Our target was a protein N-acetyltransferase of the RimJ/RimL family from Propionibacterium cyclohexanicum, possibly just one domain of it.

Target sequence: MARILADPALYAYIDDTPLDEEQLAARYESQTSRWDSATTKWRNWVVRLKPAQCAIGYVQATIEPHECILAWVINPQWQGNGYATEAALGVIEQTYAQLGITRFSSTIDRRNAPSRGVAQHLGMAIAAERCGTEDYWTMDME

The site centered on the target strand from Lys41 to Leu49, along with neighboring strands, loops and helices. We began with a 63-residue minibinder whose first strand paired with that strand, supported by two helices.

Starting binder: SLDPVVIDFPADATEAEMRREFLRALRADGLLPPGDEEAGPMTPELEEIFEQLLAEIERARAQ

Backbone model:
Amino acid sequence: MARILADPALYAYIDDTPLDEEQLAARYESQTSRWDSATTKWRNWVVRLKPAQCAIGYVQATIEPHECILAWVINPQWQGNGYATEAALGVIEQTYAQLGITRFSSTIDRRNAPSRGVAQHLGMAIAAERCGTEDYWTMDME
Amino acid sequence: SLDPVVIDFPADATEAEMRREFLRALRADGLLPPGDEEAGPMTPELEEIFEQLLAEIERARAQ
């Protein structure tokens, strides 16, 4: 499965220039340093389906010192294909790798079966009931 | 397969700054054609996405 946090070089293609392990690590660290947690509060992934080159939804990460709070939306015509799960997984993996945050969470209305399904596929579990009809779902990366 | 465009905002970004960065990132990626960063229209789909992202941020700021 291709990661939703597509390699930043996809639109800055560098073909036929192989990098050794140290050079790849330096490039990755340079990309990570652009994401200084002291200056970035909201990271937004506009999710694009590559063949159609069209936006199909988003994942938003609200970055706190020890927690990344996720919200995801896939447009109705694209739902039912696992895209929200794939997108959120990519966000989780890149955020953990780039920022070292291990706790990921989302607050989801109990009646929102599609979003509950996404949370379950991400490996999240309900940790608390929130006000009204919402639950607080969490997972920890280790 | 999915191919996201990543757009980051700092805690103190204004709506105007967020819109400018949203447009800049989408144009740099090629999801929007080159054009005037401040005046160019977005597709209805991208406009709706921006409004939803902004609404989430405004809700968070109200807490």
């Amino acid at each position: 499965m291709a990661r939703i946090l597509a390699d930043p070089a996809l639109y800055a293609y560098i073909d036929d220039t192989p990098l050794d392990e140290e050079q790849l690590a330096a490039r990755y660290e340079s990309q990570t340093s652009r994401w200084d947690s002291a200056t970035t509060k909201w990271r937004n992934w506009v999710v694009r389906l590559k063949p159609a080159q069209c936006a199909i939804g988003y994942v938003q990460a609200t970055i706190e010192p020890h927690e990344c709070i996720l919200a995801w939306v896939i447009n109705p015509q694209w739902q039912g294909n696992g895209y929200a799960t794939e997108a959120a997984l990519g966000v989780i993996e890149q955020t953990y790798a780039q920022l070292g945050i291990t706790r990921f969470s989302s607050t989801i209305d109990r009646r929102n079966a599609p979003s509950r399904g996404v949370a379950q596929h991400l490996g999240m579990a309900i940790a608390a009931e929130r006000c009204g009809t919402e639950d607080y779902w969490t997972m920890d990366m280790e | 397969s999915l191919d996201p465009v990543v757009i980051d905002f700092p805690a103190d970004a204004t709506e105007a700054e967020m819109r400018r960065e949203f447009l800049r990132a989408l144009r740099a990626d090629g999801l929007l054609p080159p054009g005037d960063e401040e005046a160019g229209p977005m597709t209805p789909e991208l406009e709706e996405i921006f409004e939803q992202l902004l609404a989430e941020i405004e809700r968070a700021r109200a807490q």

All structures were computed, and every effect came from comparing predicted interfaces rather than from measurement.

Round one introduced I7K, F9T and A60E. Binder Ile7 hydrogen-bonded to target Asn44, Phe9 paired with Lys41 and Trp42 while packing against Trp42 and Asn44, and Ala60 grazed Trp42. The set was predicted to be strongly deleterious. No reliable pose emerged, perhaps because the strand lost two hydrophobic side chains.

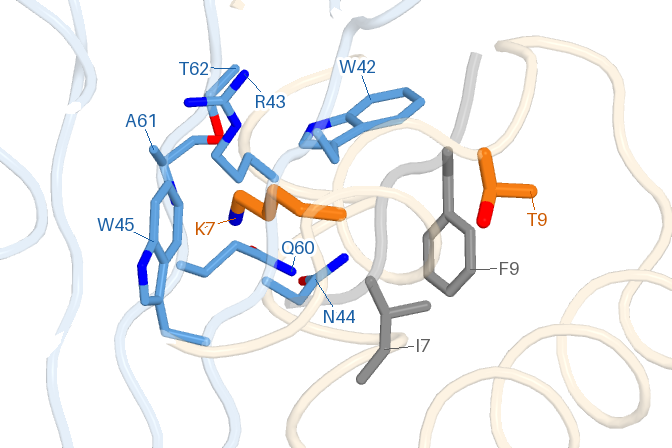
I7K and F9T (old side chains gray, new orange) overlaid on the earlier pose near target Trp42 and Asn44 (blue). The close-ups each come from a single predicted structure, whose polar contacts are dashed; only those that persist from model to model count as bonds in the text.

Round two tried I7V, P10M and I49R. Binder Ile7 bonded to target Asn44, Pro10 skimmed Thr39 through Trp42, and Ile49 rested on Val46, Gly57 and Tyr58. By the model, binding became far less likely. The variant could not be placed with confidence; a charge on that hydrophobic patch was one plausible cause.

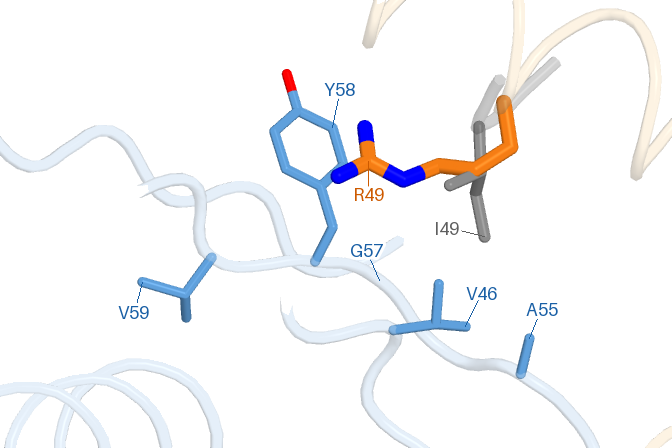
I49R overlaid on the earlier pose beside target Val46, Gly57 and Tyr58.

Round three combined V6A, I7V and L53A. Besides the Ile7 bonds, binder Val6 touched target Arg43 and Trp45, and Leu53 touched Asn44, Tyr58 and Gln60. The calculation heavily disfavored the trio, leaving the pose uncertain. All three side chains shrank, which probably cost packing.

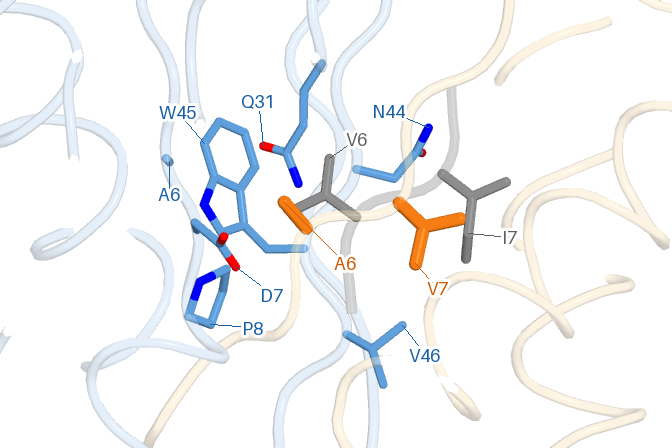
V6A and I7V near target Asn44, Trp45 and Val46.

Round four brought D3E, P10H and E56R. Binder Asp3 formed a salt bridge with target Arg48 and touched Lys50, while Pro10 only skimmed Thr39 through Trp42, and Glu56 brushed Tyr58, Gln60 and Ala71. The modelled interaction got stronger, and this became the current lead. Glu3 now bridged both Arg48 and Lys50, presumably through its longer reach. His10 packed against Thr39, Arg56 lay on Gln60 and Ala71, and both Arg56 and binder Gln52 hydrogen-bonded to Tyr58. Any of the mutations could have contributed.

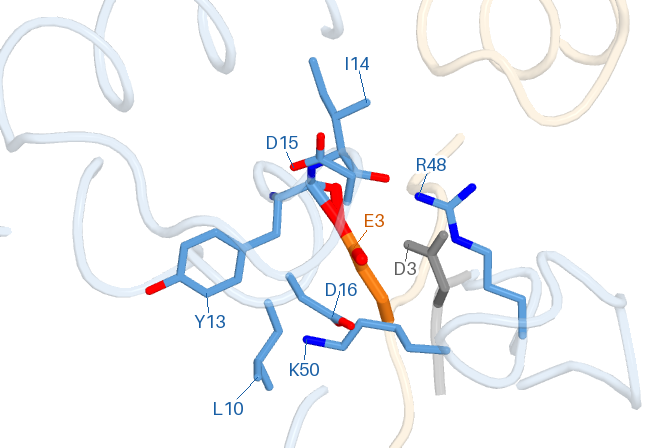
D3E beside target Tyr13, Arg48 and Lys50.

Round five made D8S, F9M and H10Q. Binder Asp8 had a salt bridge to target Arg43, Phe9 lay against Trp42 and Asn44, and His10 met Thr39. Predicted binding fell far below the current lead, with no dependable pose. Losing a charge pair and an aromatic ring together may have been responsible.

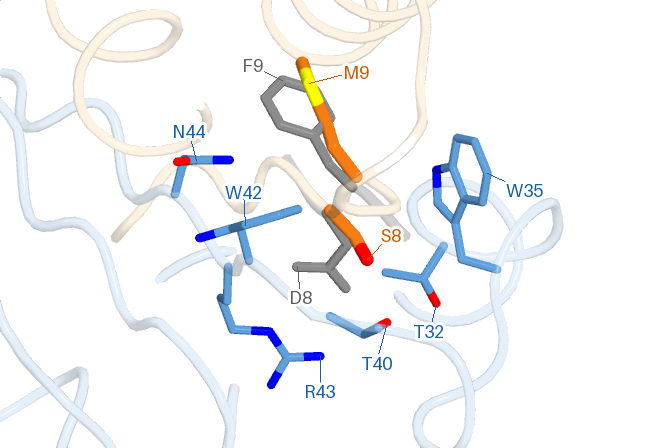
F9M and D8S overlaid on the earlier pose near target Trp42, Arg43 and Asn44.

Round six tested F22L alone, where the binder's first helix leaned on target Val46. This was predicted to be highly deleterious, and the model settled on no convincing arrangement. Leucine is also hydrophobic, so the ring's size and shape probably mattered, to the contact or to the binder's own core.

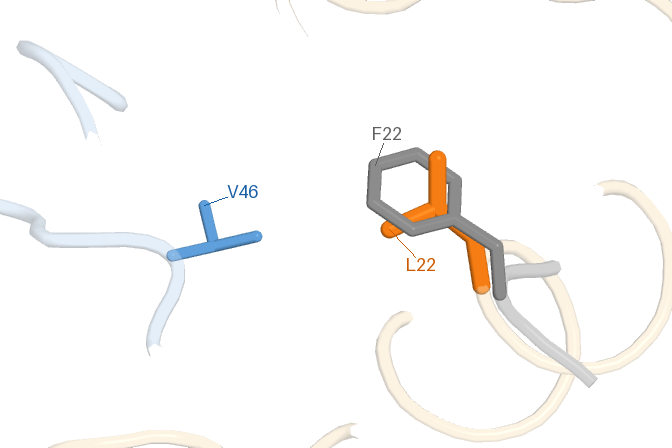
F22L overlaid on the earlier pose next to target Val46.

Round seven was R61Y, at a binder arginine lying against target Trp42. The variant was much less likely to bind, by the model, and its placement was unresolved. Arginine can lay its flexible, charged side chain across a tryptophan ring, which a stiff, neutral tyrosine may have failed to mimic.

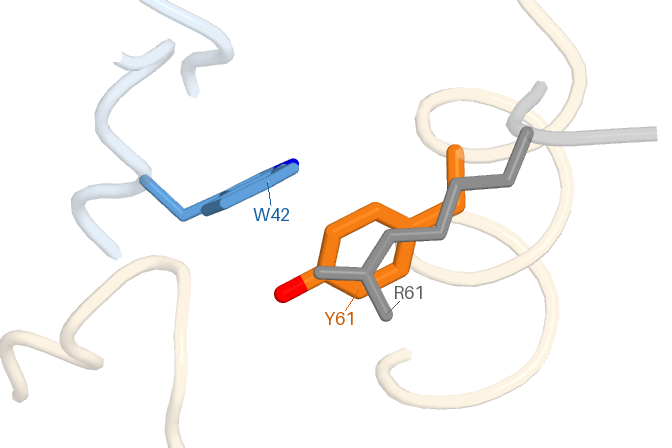
R61Y next to target Trp42.

Round eight reversed a charge with E21K, at a binder residue that only brushed target Trp35. The calculation strongly disfavored it and gave no trustworthy pose. So faint a contact did not explain the result.

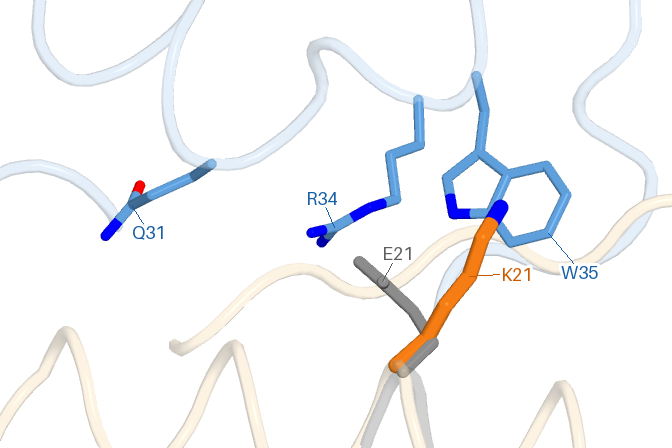
E21K overlaid on the earlier pose near target Arg34 and Trp35.

In round nine, P4A replaced a binder proline that sat on target Trp45. The modelled interaction got much stronger, and the mutation joined the current lead. Ala4 kept that contact and binder Leu26 reached target Val46, although Arg48 lost a hydrogen bond from Glu3 and its packing with Leu31. Proline constrains the backbone, so removing it may have let the strand settle better.

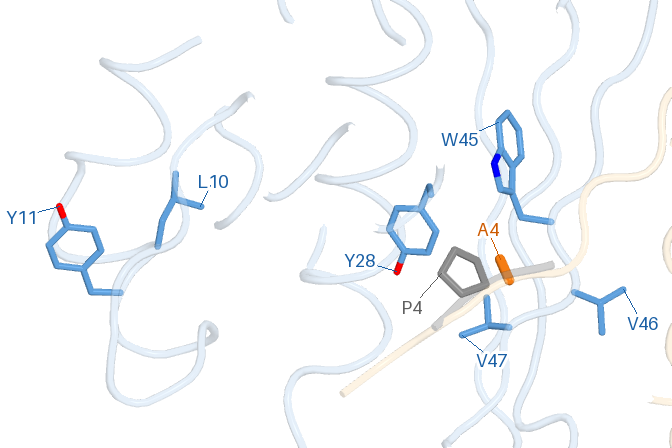
P4A near target Tyr28, Trp45 and Val46.

Round ten tried A4L, A28I and I49L. Binder Ala4 touched target Trp45, Ala28 had no steady partner, and Ile49 covered Val46, Gly57 and Tyr58. The combination was predicted to be severely deleterious. With no credible pose to inspect, crowding or altered packing remained only guesses.

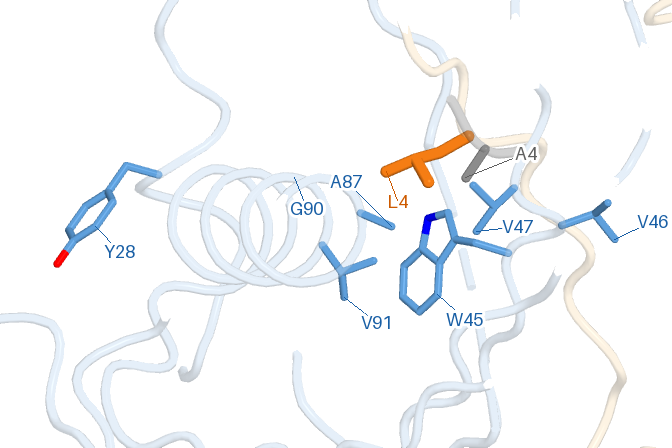
A4L among target Tyr28, Trp45 and Val47.

Round eleven made A16E, at a binder helix position with no steady target contact. It was predicted to be neutral, and the current lead stayed. Glutamate found no partner either, which likely explained the indifference.

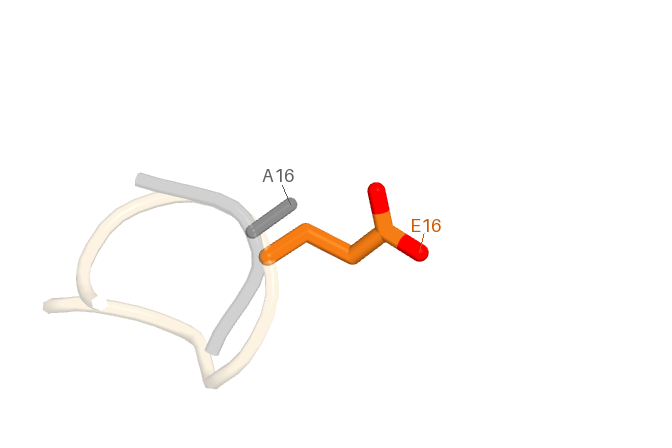
A16E, with no target residue close enough to draw.

Round twelve combined A4R, I7H and F9M. Binder Ala4 met target Trp45, Ile7 bonded to Asn44 and by now packed against Val46, and Phe9 rested on Trp42 and Asn44. The model rated binding far less likely and could not place the binder reliably. Reshaping three strand contacts at once probably spoiled the fit.

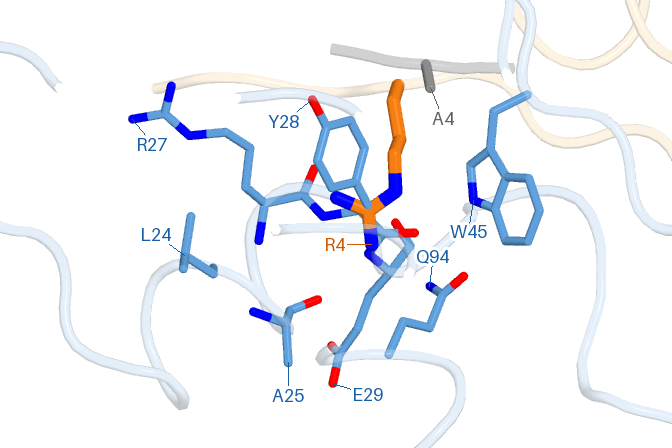
A4R overlaid on the earlier pose near target Arg27, Tyr28 and Trp45.

Round thirteen introduced A4V, I7V and D29E. Binder Ala4 touched target Trp45, Ile7 engaged Asn44 and Val46, and Asp29 formed a salt bridge with Arg48. The modelled interaction got much weaker. Val4 added contacts with target Tyr28 and Gln31, but Val7 lost Val46, Glu29 lost the salt bridge, and binder Leu2 left Ala87. Those losses apparently outweighed the gains.

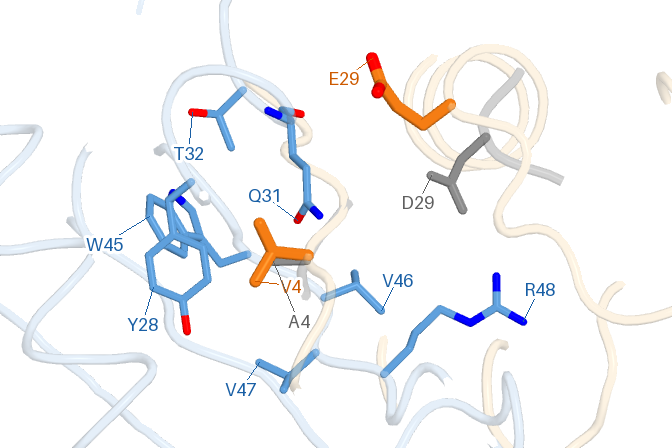
A4V and D29E near target Tyr28, Gln31, Trp45 and Arg48.

Round fourteen brought D29Q, L31V and I57M. Binder Asp29 paired with target Arg48, Leu31 lightly touched that area, and Ile57 lay on Trp42. The calculation disfavored the set. Val31 packed against Arg48 and Met57 kept Trp42, but neutral Gln29 made no salt bridge. Binder Ile7 also lost Val46, and Phe9 lost its Lys41 bond and Trp42 packing, suggesting a loosened strand.

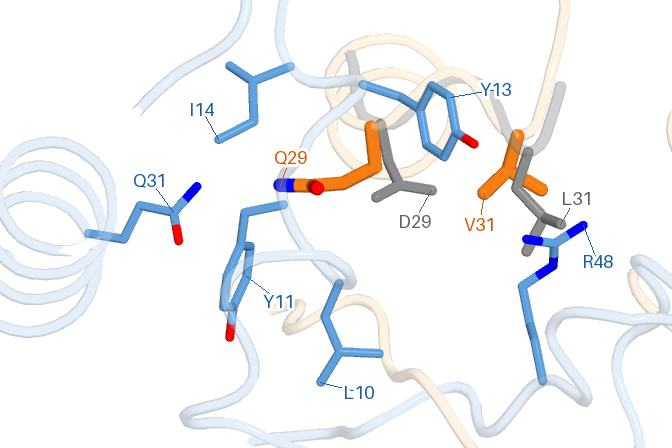
D29Q and L31V near target Tyr13, Ile14 and Arg48, with the old binder overlaid on the new pose.

Round fifteen tested E3L, at the binder glutamate bridging target Arg48 and Lys50. On its own, this mutation was predicted to be deleterious. Leu3 kept the backbone bond to Arg48 and packed against both residues, but both salt bridges vanished, suggesting that charge mattered here.

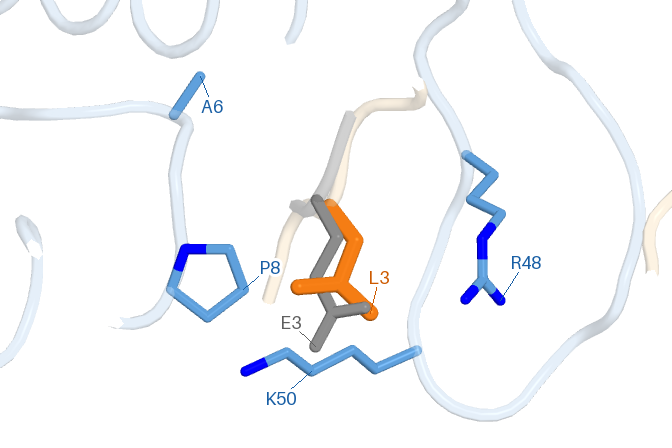
E3L beside target Arg48 and Lys50.

Round sixteen made E3D, D8V and F9I. Binder Glu3 had salt bridges to target Arg48 and Lys50, Asp8 had one to Arg43, and Phe9 lay on Trp42 and Asn44. Binding became far less likely, by the model, and no firm pose remained. Aspartate had been tolerated at position 3 in the starting design, so suspicion fell more on the other two mutations.

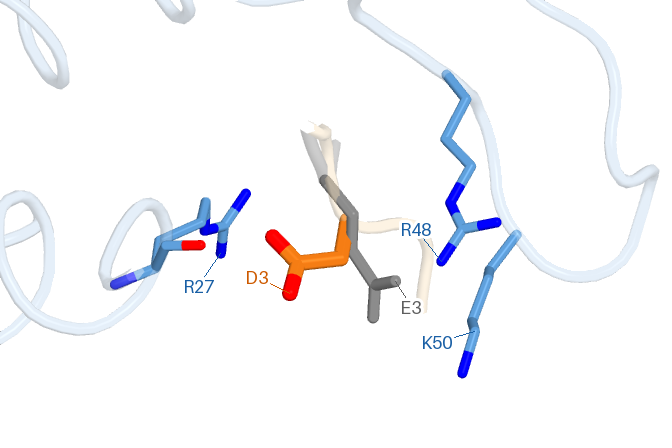
E3D overlaid on the earlier pose near target Arg48 and Lys50.

The best design was therefore the one from round nine, carrying D3E, P4A, P10H and E56R. Its interface was confidently modelled, and it was predicted to be far more likely to bind than the start.

Final binder: SLEAVVIDFHADATEAEMRREFLRALRADGLLPPGDEEAGPMTPELEEIFEQLLARIERARAQ

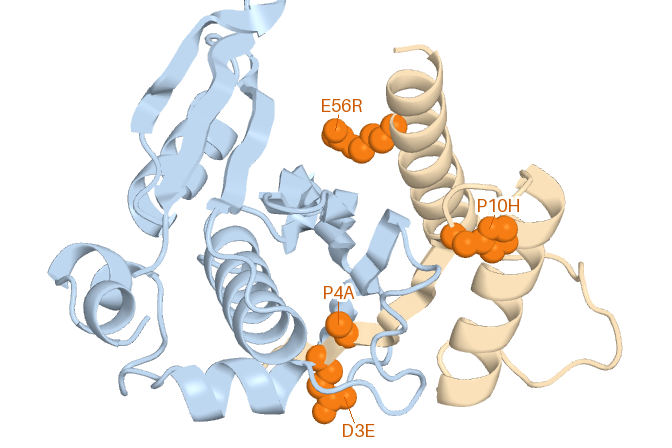
The final complex, with the target pale blue, the binder pale orange and the changed side chains as orange spheres.

So what did this target want? The predictions favored a binder strand paired along target Lys41 to Arg48, with alanine rather than proline at position 4, against Trp45. They favored acidic binder residues facing the target's positive charges: Glu3 toward Arg48 and Lys50, Asp8 toward Arg43, and Asp29 toward Arg48. Hydrophobic packing came from binder Ile7, Phe22 and Ile49 around target Val46, Leu53 on Tyr58, and Phe9 on Trp42. Binder Arg61 also lay on Trp42, while Arg56 hydrogen-bonded to Tyr58.

The clearest things to avoid, each disfavored by the calculation on its own, were leucine at binder position 3 or 22, lysine at 21 and tyrosine at 61. Replacing Ile7, Asp8, Phe9, Asp29 or Ile49, or enlarging Ala4, also accompanied weaker predicted binding, though only ever in combination with other mutations.